# Editing a minibinder against a bacterial phosphohydrolase

The target is a phosphohydrolase from Pseudomonadota, possibly a single domain of the full protein. The binder is a 94-residue minibinder.

Target sequence: MPDIEETKEWVGLLHAGQVDKTGAPYITHVMGVYERLCRLFPEAGIDVRLAALLHDTVEDCDISPDDLRARGYSENTIAIVEAVTIDPSDGFTYQQRMENLAATGPLAAVQVKVCDLMDNSDPVRLAKLPPERAQSLAKRYQRALEVMRKRLSRG

Starting binder sequence: MSFEKFSPEAQARLKELMEKLPPGGFEGVDFSEYSQEELEALVAALKLIVIRLEIWDLYMERYKVEPPEGFKELLQAYRDSLERAEKELERRKQ

Folding the sequences together gives this model.
Amino acid sequence: MPDIEETKEWVGLLHAGQVDKTGAPYITHVMGVYERLCRLFPEAGIDVRLAALLHDTVEDCDISPDDLRARGYSENTIAIVEAVTIDPSDGFTYQQRMENLAATGPLAAVQVKVCDLMDNSDPVRLAKLPPERAQSLAKRYQRALEVMRKRLSRG
Amino acid sequence: MSFEKFSPEAQARLKELMEKLPPGGFEGVDFSEYSQEELEALVAALKLIVIRLEIWDLYMERYKVEPPEGFKELLQAYRDSLERAEKELERRKQ
Repeated sequence: MPDIEETKEWVGLLHAGQVDKTGAPYITHVMGVYERLCRLFPEAGIDVRLAALLHDTVEDCDISPDDLRARGYSENTIAIVEAVTIDPSDGFTYQQRMENLAATGPLAAVQVKVCDLMDNSDPVRLAKLPPERAQSLAKRYQRALEVMRKRLSRG
Repeated sequence: MSFEKFSPEAQARLKELMEKLPPGGFEGVDFSEYSQEELEALVAALKLIVIRLEIWDLYMERYKVEPPEGFKELLQAYRDSLERAEKELERRKQ
């Protein structure tokens, strides 16, 4: 099974050249999600920490769950990544996807998604966008964070 | 140790965030003077600030970590400012 440092190196290669909405290297977001998971959920085990690093690989990098399996990641890690992966063909709105994850997803997937949302909603990052776009994203992320917080309160 | 508690580094990052937010939130600001667009933008920003602080609060309580001095007061100040801003939006609809 790949360890944290091997996984950091690999996701750095997979996301090479990818940029976020502000033009910053996408690996910065990936590392931010991982770092937030470690700080906000210190009890999170290795599988959850690995999933935080891997959380956008299936969605963004032409990586399949079978590719993760072949590289040696556990079924638990793969399940968490799958739970946070958006399927654009599912017909749901963004908010419906967040509500579905909060309602029925594994706790570990909710923890990874909260960290994803906290990084995406960083006021410094949003301040780099045109004001109307920043306001729209702030509303989106606030609504998503609220349903995740409610799920985290239940356990 | 197989289980990490809420770390001193995480606490330091929260303190840095708190120092960047105006103390008292928007206490004393007259929201009736804001344009509709300014007020809507402010409400969206306040909601985001509040939920982010509430997530920190949730995890400090769960791990029985004492919040940094002034944290509870800061969270309450932003909740109060959000409530006042939302009341002004509701007043404008009447």

The site is mostly helical. It mixes nonpolar target residues (L40, F41, M118, L145, L152) with polar and charged ones (R36, R39, S121, Q142, E146, R149). The starting binder lays its second helix across this surface, while its first helix meets the target's R39. All structures and binding outcomes here are computed predictions, not measurements.

## Step 1: E4N + A10M

The E4N + A10M variant is predicted to be neutral for binding. The binder's loop residue E4 only grazes the target's P42, and asparagine makes no lasting contact. In the first helix, methionine rests against the target's R39 just as alanine does, so the longer side chain finds no new partner. The starting design stays.

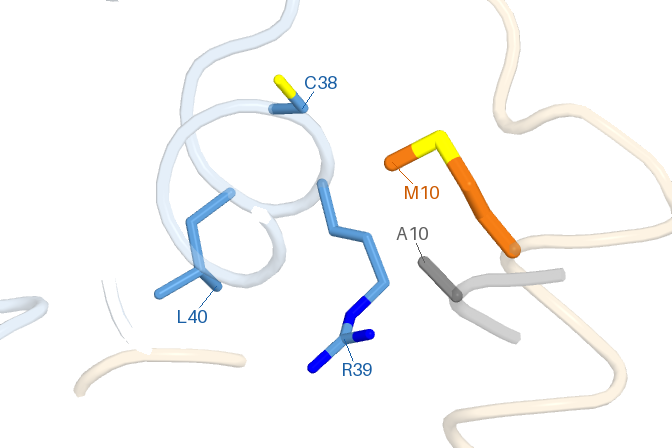
A10M beside target C38, R39 and L40, with the old side chain gray, the new one orange and target residues blue. In every panel, a dashed line is a polar contact in that particular model; only those that persist from model to model count as bonds in the text.

## Step 2: E40W

Predicted engagement of the target wanes with E40W. The binder's E40, in the second helix, only brushes the target's Q135, yet with tryptophan there the binder has no reliable placement. A bulky ring may fit this polar edge poorly, though so light a contact explains little. The edit is dropped.

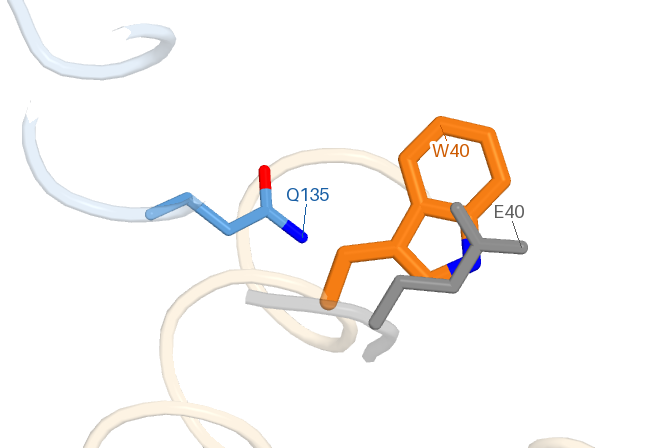
E40W near target Q135.

## Step 3: K47R + Y59D

With K47R + Y59D, predicted binding is greatly weakened relative to the best design so far, and no dependable binding arrangement emerges. Both positions lie in the binder's second helix, where K47 leans on the target's Q142 and Y59 covers F41 and L152. Arginine preserves length and charge, whereas aspartate puts a charge where a ring meets nonpolar surface. That makes Y59D the likelier cause, but this pair cannot settle it. Neither edit is kept.

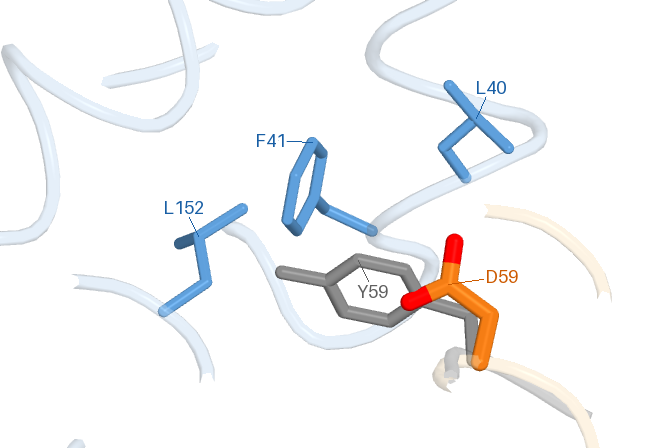
Y59D overlaid on the earlier design's pose, with target L40, F41 and L152.

## Step 4: I51T + Y59R

I51T + Y59R appears severely detrimental to predicted binding. The binder's I51 sits mid-interface against the target's Q142, L145, E146 and R149, and threonine is smaller and more polar. Arginine at 59 brings a charge toward the target's F41 and L152. Either change could account for the uncertain placement that follows, and both are discarded.

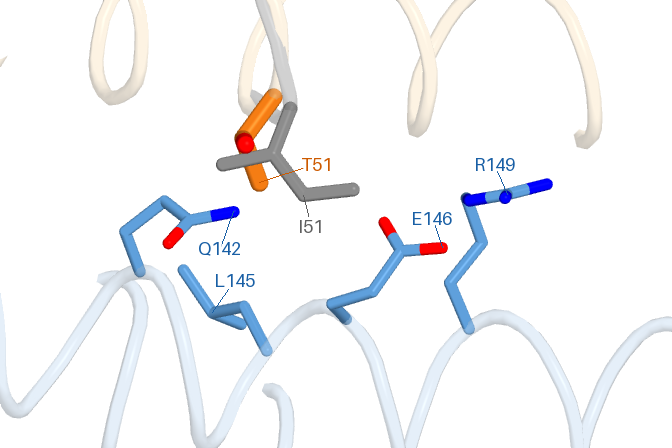
I51T overlaid on the earlier design's pose, with target Q142, L145, E146 and R149.

## Step 5: L58Y

L58Y is predicted to destabilize binding. The binder's L58, in the second helix, rests on the target's L152. Tyrosine keeps that contact, adds S153 and hydrogen-bonds to the L152 backbone. However, the binder shifts, and its R62 loses its own hydrogen bond to that backbone. The larger ring seems to gain local contacts at the expense of the overall fit, so leucine stays.

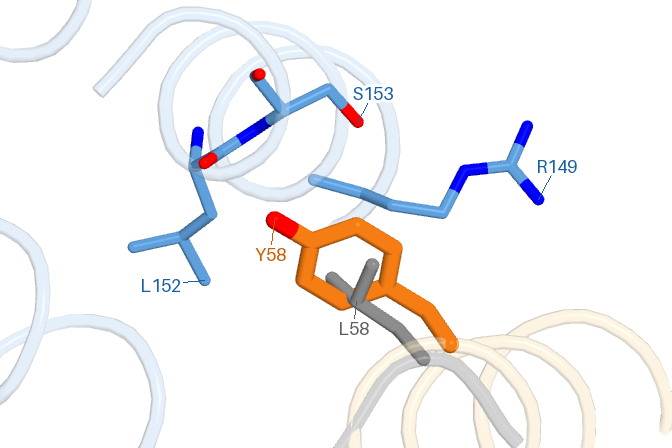
L58Y with target R149, L152 and S153.

## Step 6: L48E

Modelled engagement of the target falls sharply with L48E. The binder's L48 nestles among the target's S121, A138 and Q142, and the glutamate variant has no well-defined position on the target. A carboxylate here would probably have to shed water without adequate compensation. Leucine is retained.

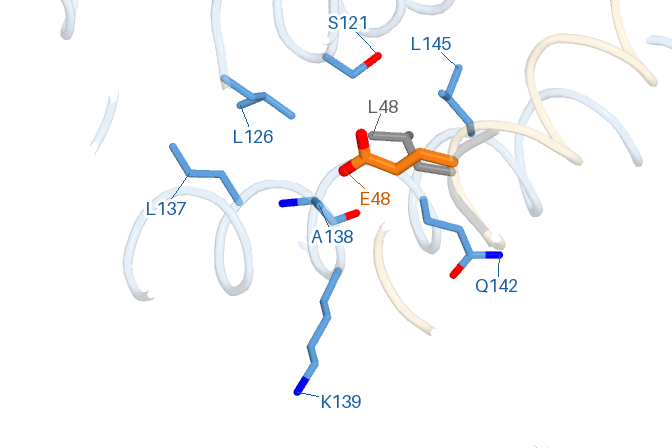
L48E overlaid on the earlier design's pose, with target S121, L126, L137, A138, K139, Q142 and L145.

## Step 7: L58K

L58K leaves predicted binding much weaker than in the best design so far, with the binder's placement unresolved. Lysine replaces a compact nonpolar contact on the target's L152 with a flexible, positive side chain near R149. Together with the tyrosine result, this suggests that both size and nonpolar character matter at 58. The edit is not kept.

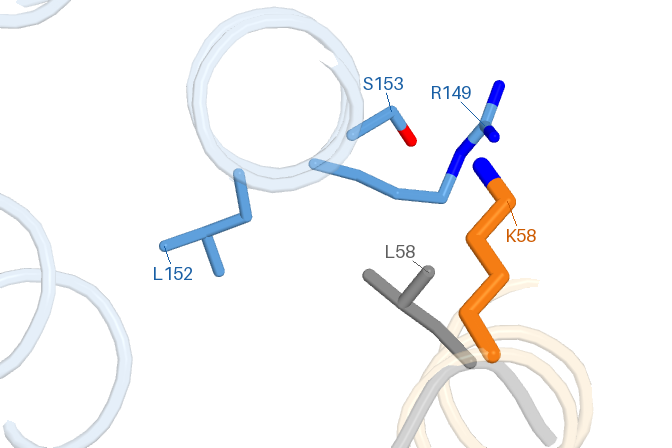
L58K overlaid on the earlier design's pose, with target R149, L152 and S153.

## Step 8: Y59D

Y59D on its own appears highly detrimental to predicted binding. The binder gives up the ring that covers the target's F41 and L152, and again cannot be placed with confidence. A short, charged side chain is probably a poor partner for these residues. This edit is enough to reproduce the loss in step 3, and tyrosine remains.

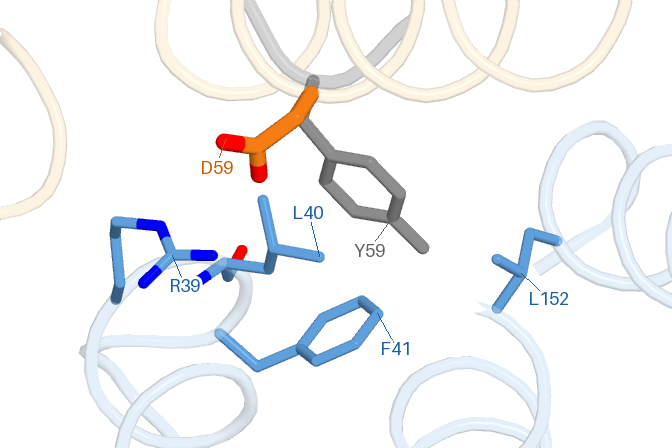
Y59D with target R39, L40, F41 and L152.

## Step 9: R13E

R13E is predicted to stabilize binding. The binder's R13, in the first helix, has no persistent contact with the target, whereas glutamate forms salt bridges with both R36 and R39. Reversing the charge appears to turn an idle position into a second anchor, away from the main helix. This variant becomes the best design so far.

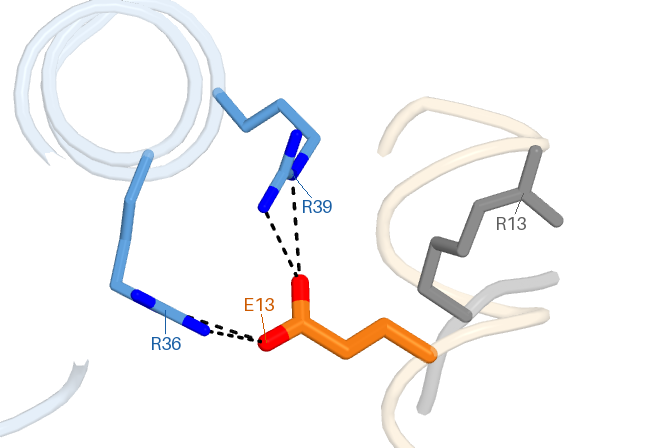
R13E with target R36 and R39.

## Step 10: K47I

Computed engagement of the target drops steeply with K47I, and the model no longer places the binder reliably. The binder's K47 lies along the target's Q142. Lysine can offer its hydrocarbon stem while keeping its charged tip in water, which short, branched isoleucine cannot do. That may matter here, although one contact hardly explains so large a loss. Lysine stays.

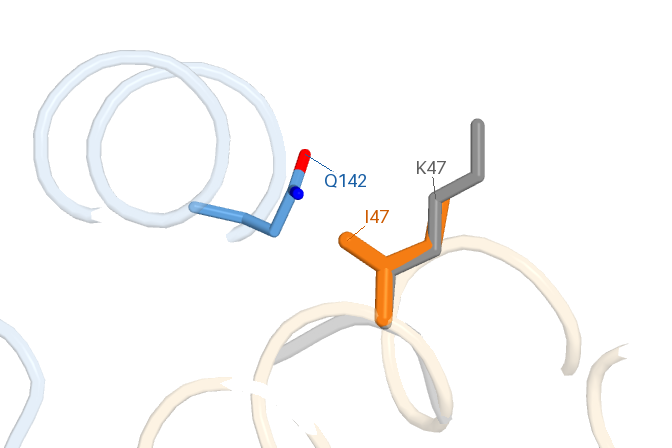
K47I overlaid on the earlier design's pose, with target Q142.

## Step 11: L48H

For L48H, predicted binding is far weaker than for the best design so far. Histidine replaces the binder leucine that fits against the target's S121, A138 and Q142, and no convincing complex results. Since glutamate fares similarly, charge alone is an unlikely explanation, and the pocket seems to prefer an aliphatic side chain to a polar one. The edit is dropped.

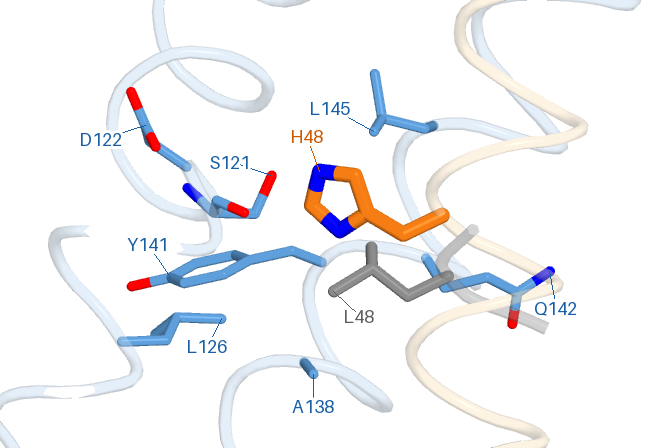
L48H with target S121, D122, L126, A138, Y141, Q142 and L145.

## Step 12: K47R + I51V

K47R + I51V appears beneficial to predicted binding. The binder's arginine rests on the target's Q142 as lysine does. Valine keeps isoleucine's contacts with Q142, L145 and E146 but no longer reaches R149. A smaller, still nonpolar residue might let the helix seat more comfortably, but the contacts show no obvious gain and neither edit is tested alone. Both are carried forward.

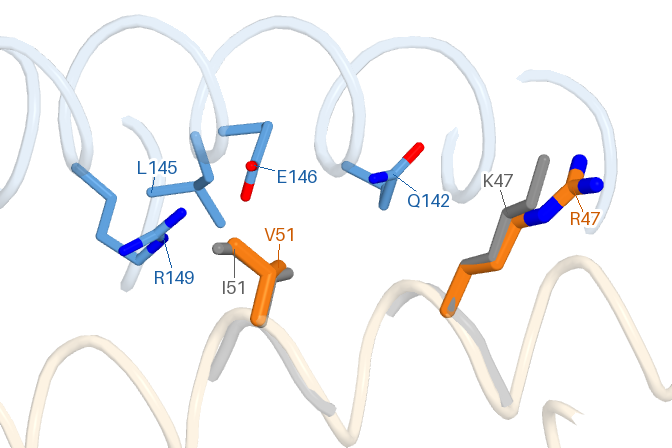
I51V and K47R with target Q142, L145, E146 and R149.

## Step 13: F6D + Y63I

The F6D + Y63I variant is predicted to be roughly neutral for binding. Binder loop position 6 has no stable target contact with either side chain. In the second helix, isoleucine loses the contact that Y63 makes with the target's E43. Meanwhile the binder's F3 settles against P42 and E43, and its I55 reaches M118, perhaps offsetting the loss. The pair is not adopted.

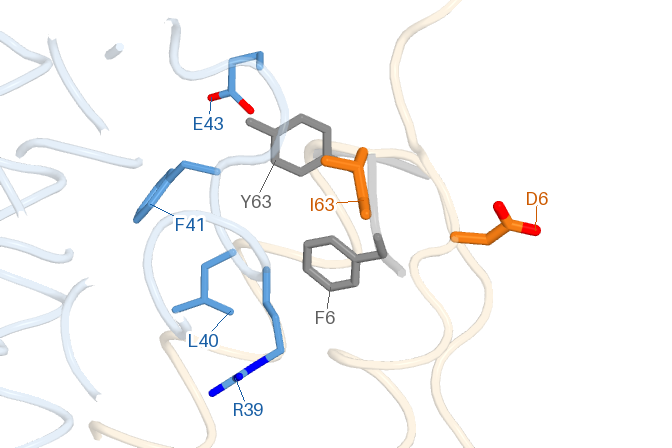
Y63I and F6D with target R39, L40, F41 and E43.

## Step 14: M60L

Predicted engagement of the target intensifies with M60L. Neither methionine nor leucine at this position in the binder's second helix holds a contact with the target, so the interface does not explain the gain. Leucine favors helices and is less flexible, and it may steady the binder's own fold. It joins the best design so far.

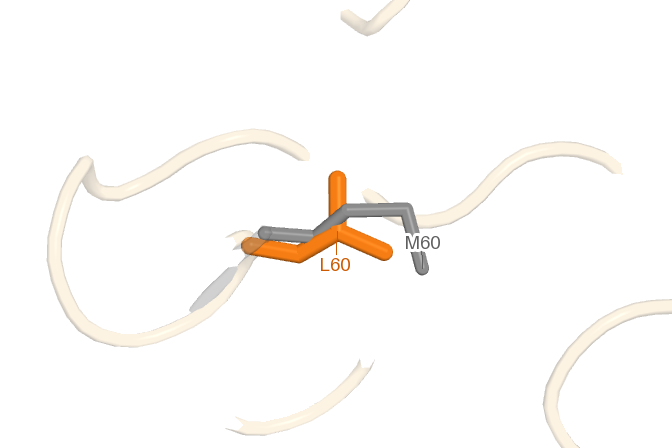
M60L, with no target residue close enough to be drawn.

## Step 15: L58E + R62F

L58E + R62F weakens predicted binding drastically relative to the best design so far, leaving no trustworthy placement. At this stage the binder's L58 touches the target's L152 and S153, while R62 has no regular partner. A charge at 58 is a plausible cause, given the lysine result, but the new phenylalanine at 62 could also contribute. Both edits are discarded.

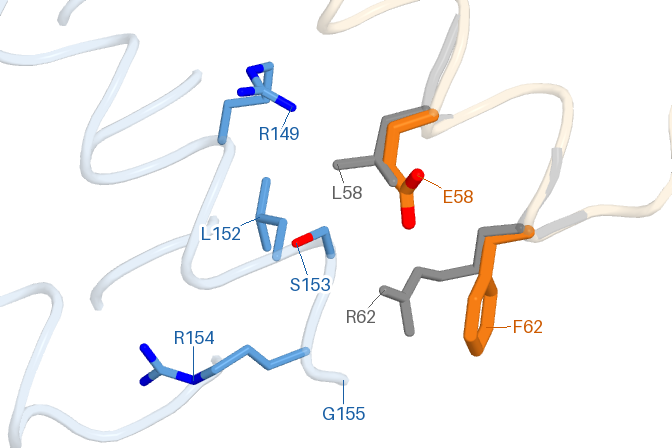
L58E and R62F overlaid on the earlier design's pose, with target R149, L152, S153, R154 and G155.

## Step 16: E13R

E13R appears detrimental to predicted binding. Restoring arginine in the binder removes the salt bridges to the target's R36 and R39. The new side chain does touch R39, but brings two positive charges together. This reversal mirrors step 9 and supports charge pairing as the reason for that gain. Glutamate stays.

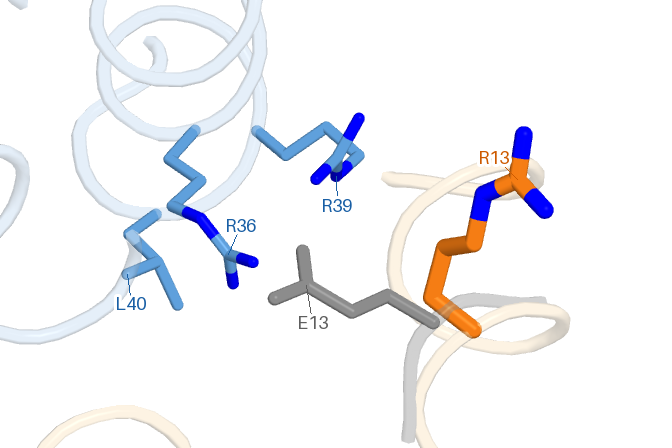
E13R with target R36, R39 and L40.

## Step 17: R47K + Y59L

R47K + Y59L is predicted to stabilize binding. Lysine at binder position 47 keeps the contact with the target's Q142. By now Y59 touches only the target's L40, whereas leucine reaches both L40 and F41. Elsewhere, the binder's F6 gains a contact with L40, A10 meets R39, and Y63 hydrogen-bonds to the L40 backbone. A compact nonpolar residue at 59 may let this end fit more closely, though the two edits are not separated. Both are kept.

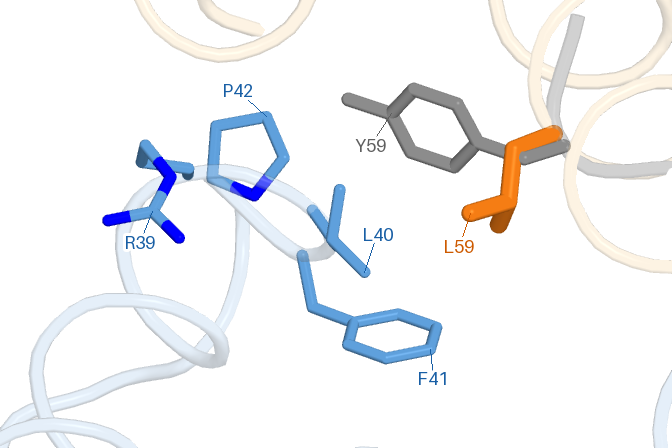
Y59L with target R39, L40, F41 and P42.

## The final design

The best design overall comes from step 17 and differs from the start by R13E + I51V + Y59L + M60L, with position 47 back to lysine. Its predicted binding is far better than that of the starting design, and its interface is modelled with confidence.

Final binder sequence: MSFEKFSPEAQAELKELMEKLPPGGFEGVDFSEYSQEELEALVAALKLIVVRLEIWDLLLERYKVEPPEGFKELLQAYRDSLERAEKELERRKQ

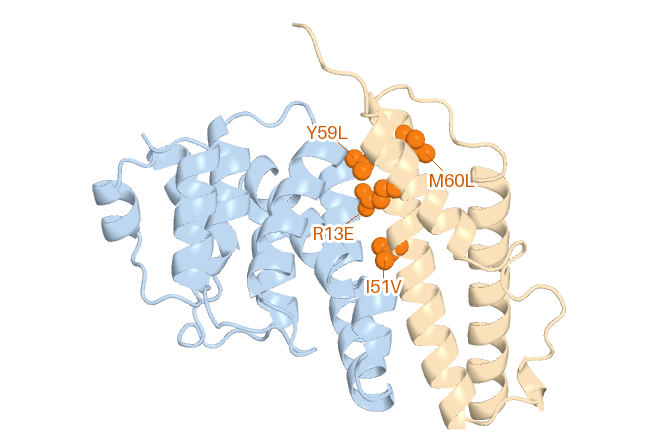
The whole final complex, with the target pale blue, the binder pale orange and the side chains that differ from the start as orange spheres.

## What this target wants from a binder

The predictions favor a helix with moderately sized nonpolar side chains along its contact face. Binder L48 fits against the target's S121, A138 and Q142, V51 against Q142, L145 and E146, L58 against L152 and S153, and L59 against L40 and F41. Leucine is also favored at 60, which makes no steady target contact.

Around this core, the predictions favor an acidic residue at binder position 13 to pair with the target's R36 and R39, and a long, basic residue at 47, either lysine or arginine, along Q142. The final model also has binder I55 on the target's L145 and R149, W56 on L40, R52 hydrogen-bonded to S121 and the M118 backbone, and E54 paired with R149. These four positions are never edited, so their preferences are untested.

The predictions argue against polar or charged side chains at binder position 48, charge at 58 or 59, and arginine at 13. They also disfavor isoleucine at 47 and bulky rings at 40 or 58, even when a ring adds contacts of its own.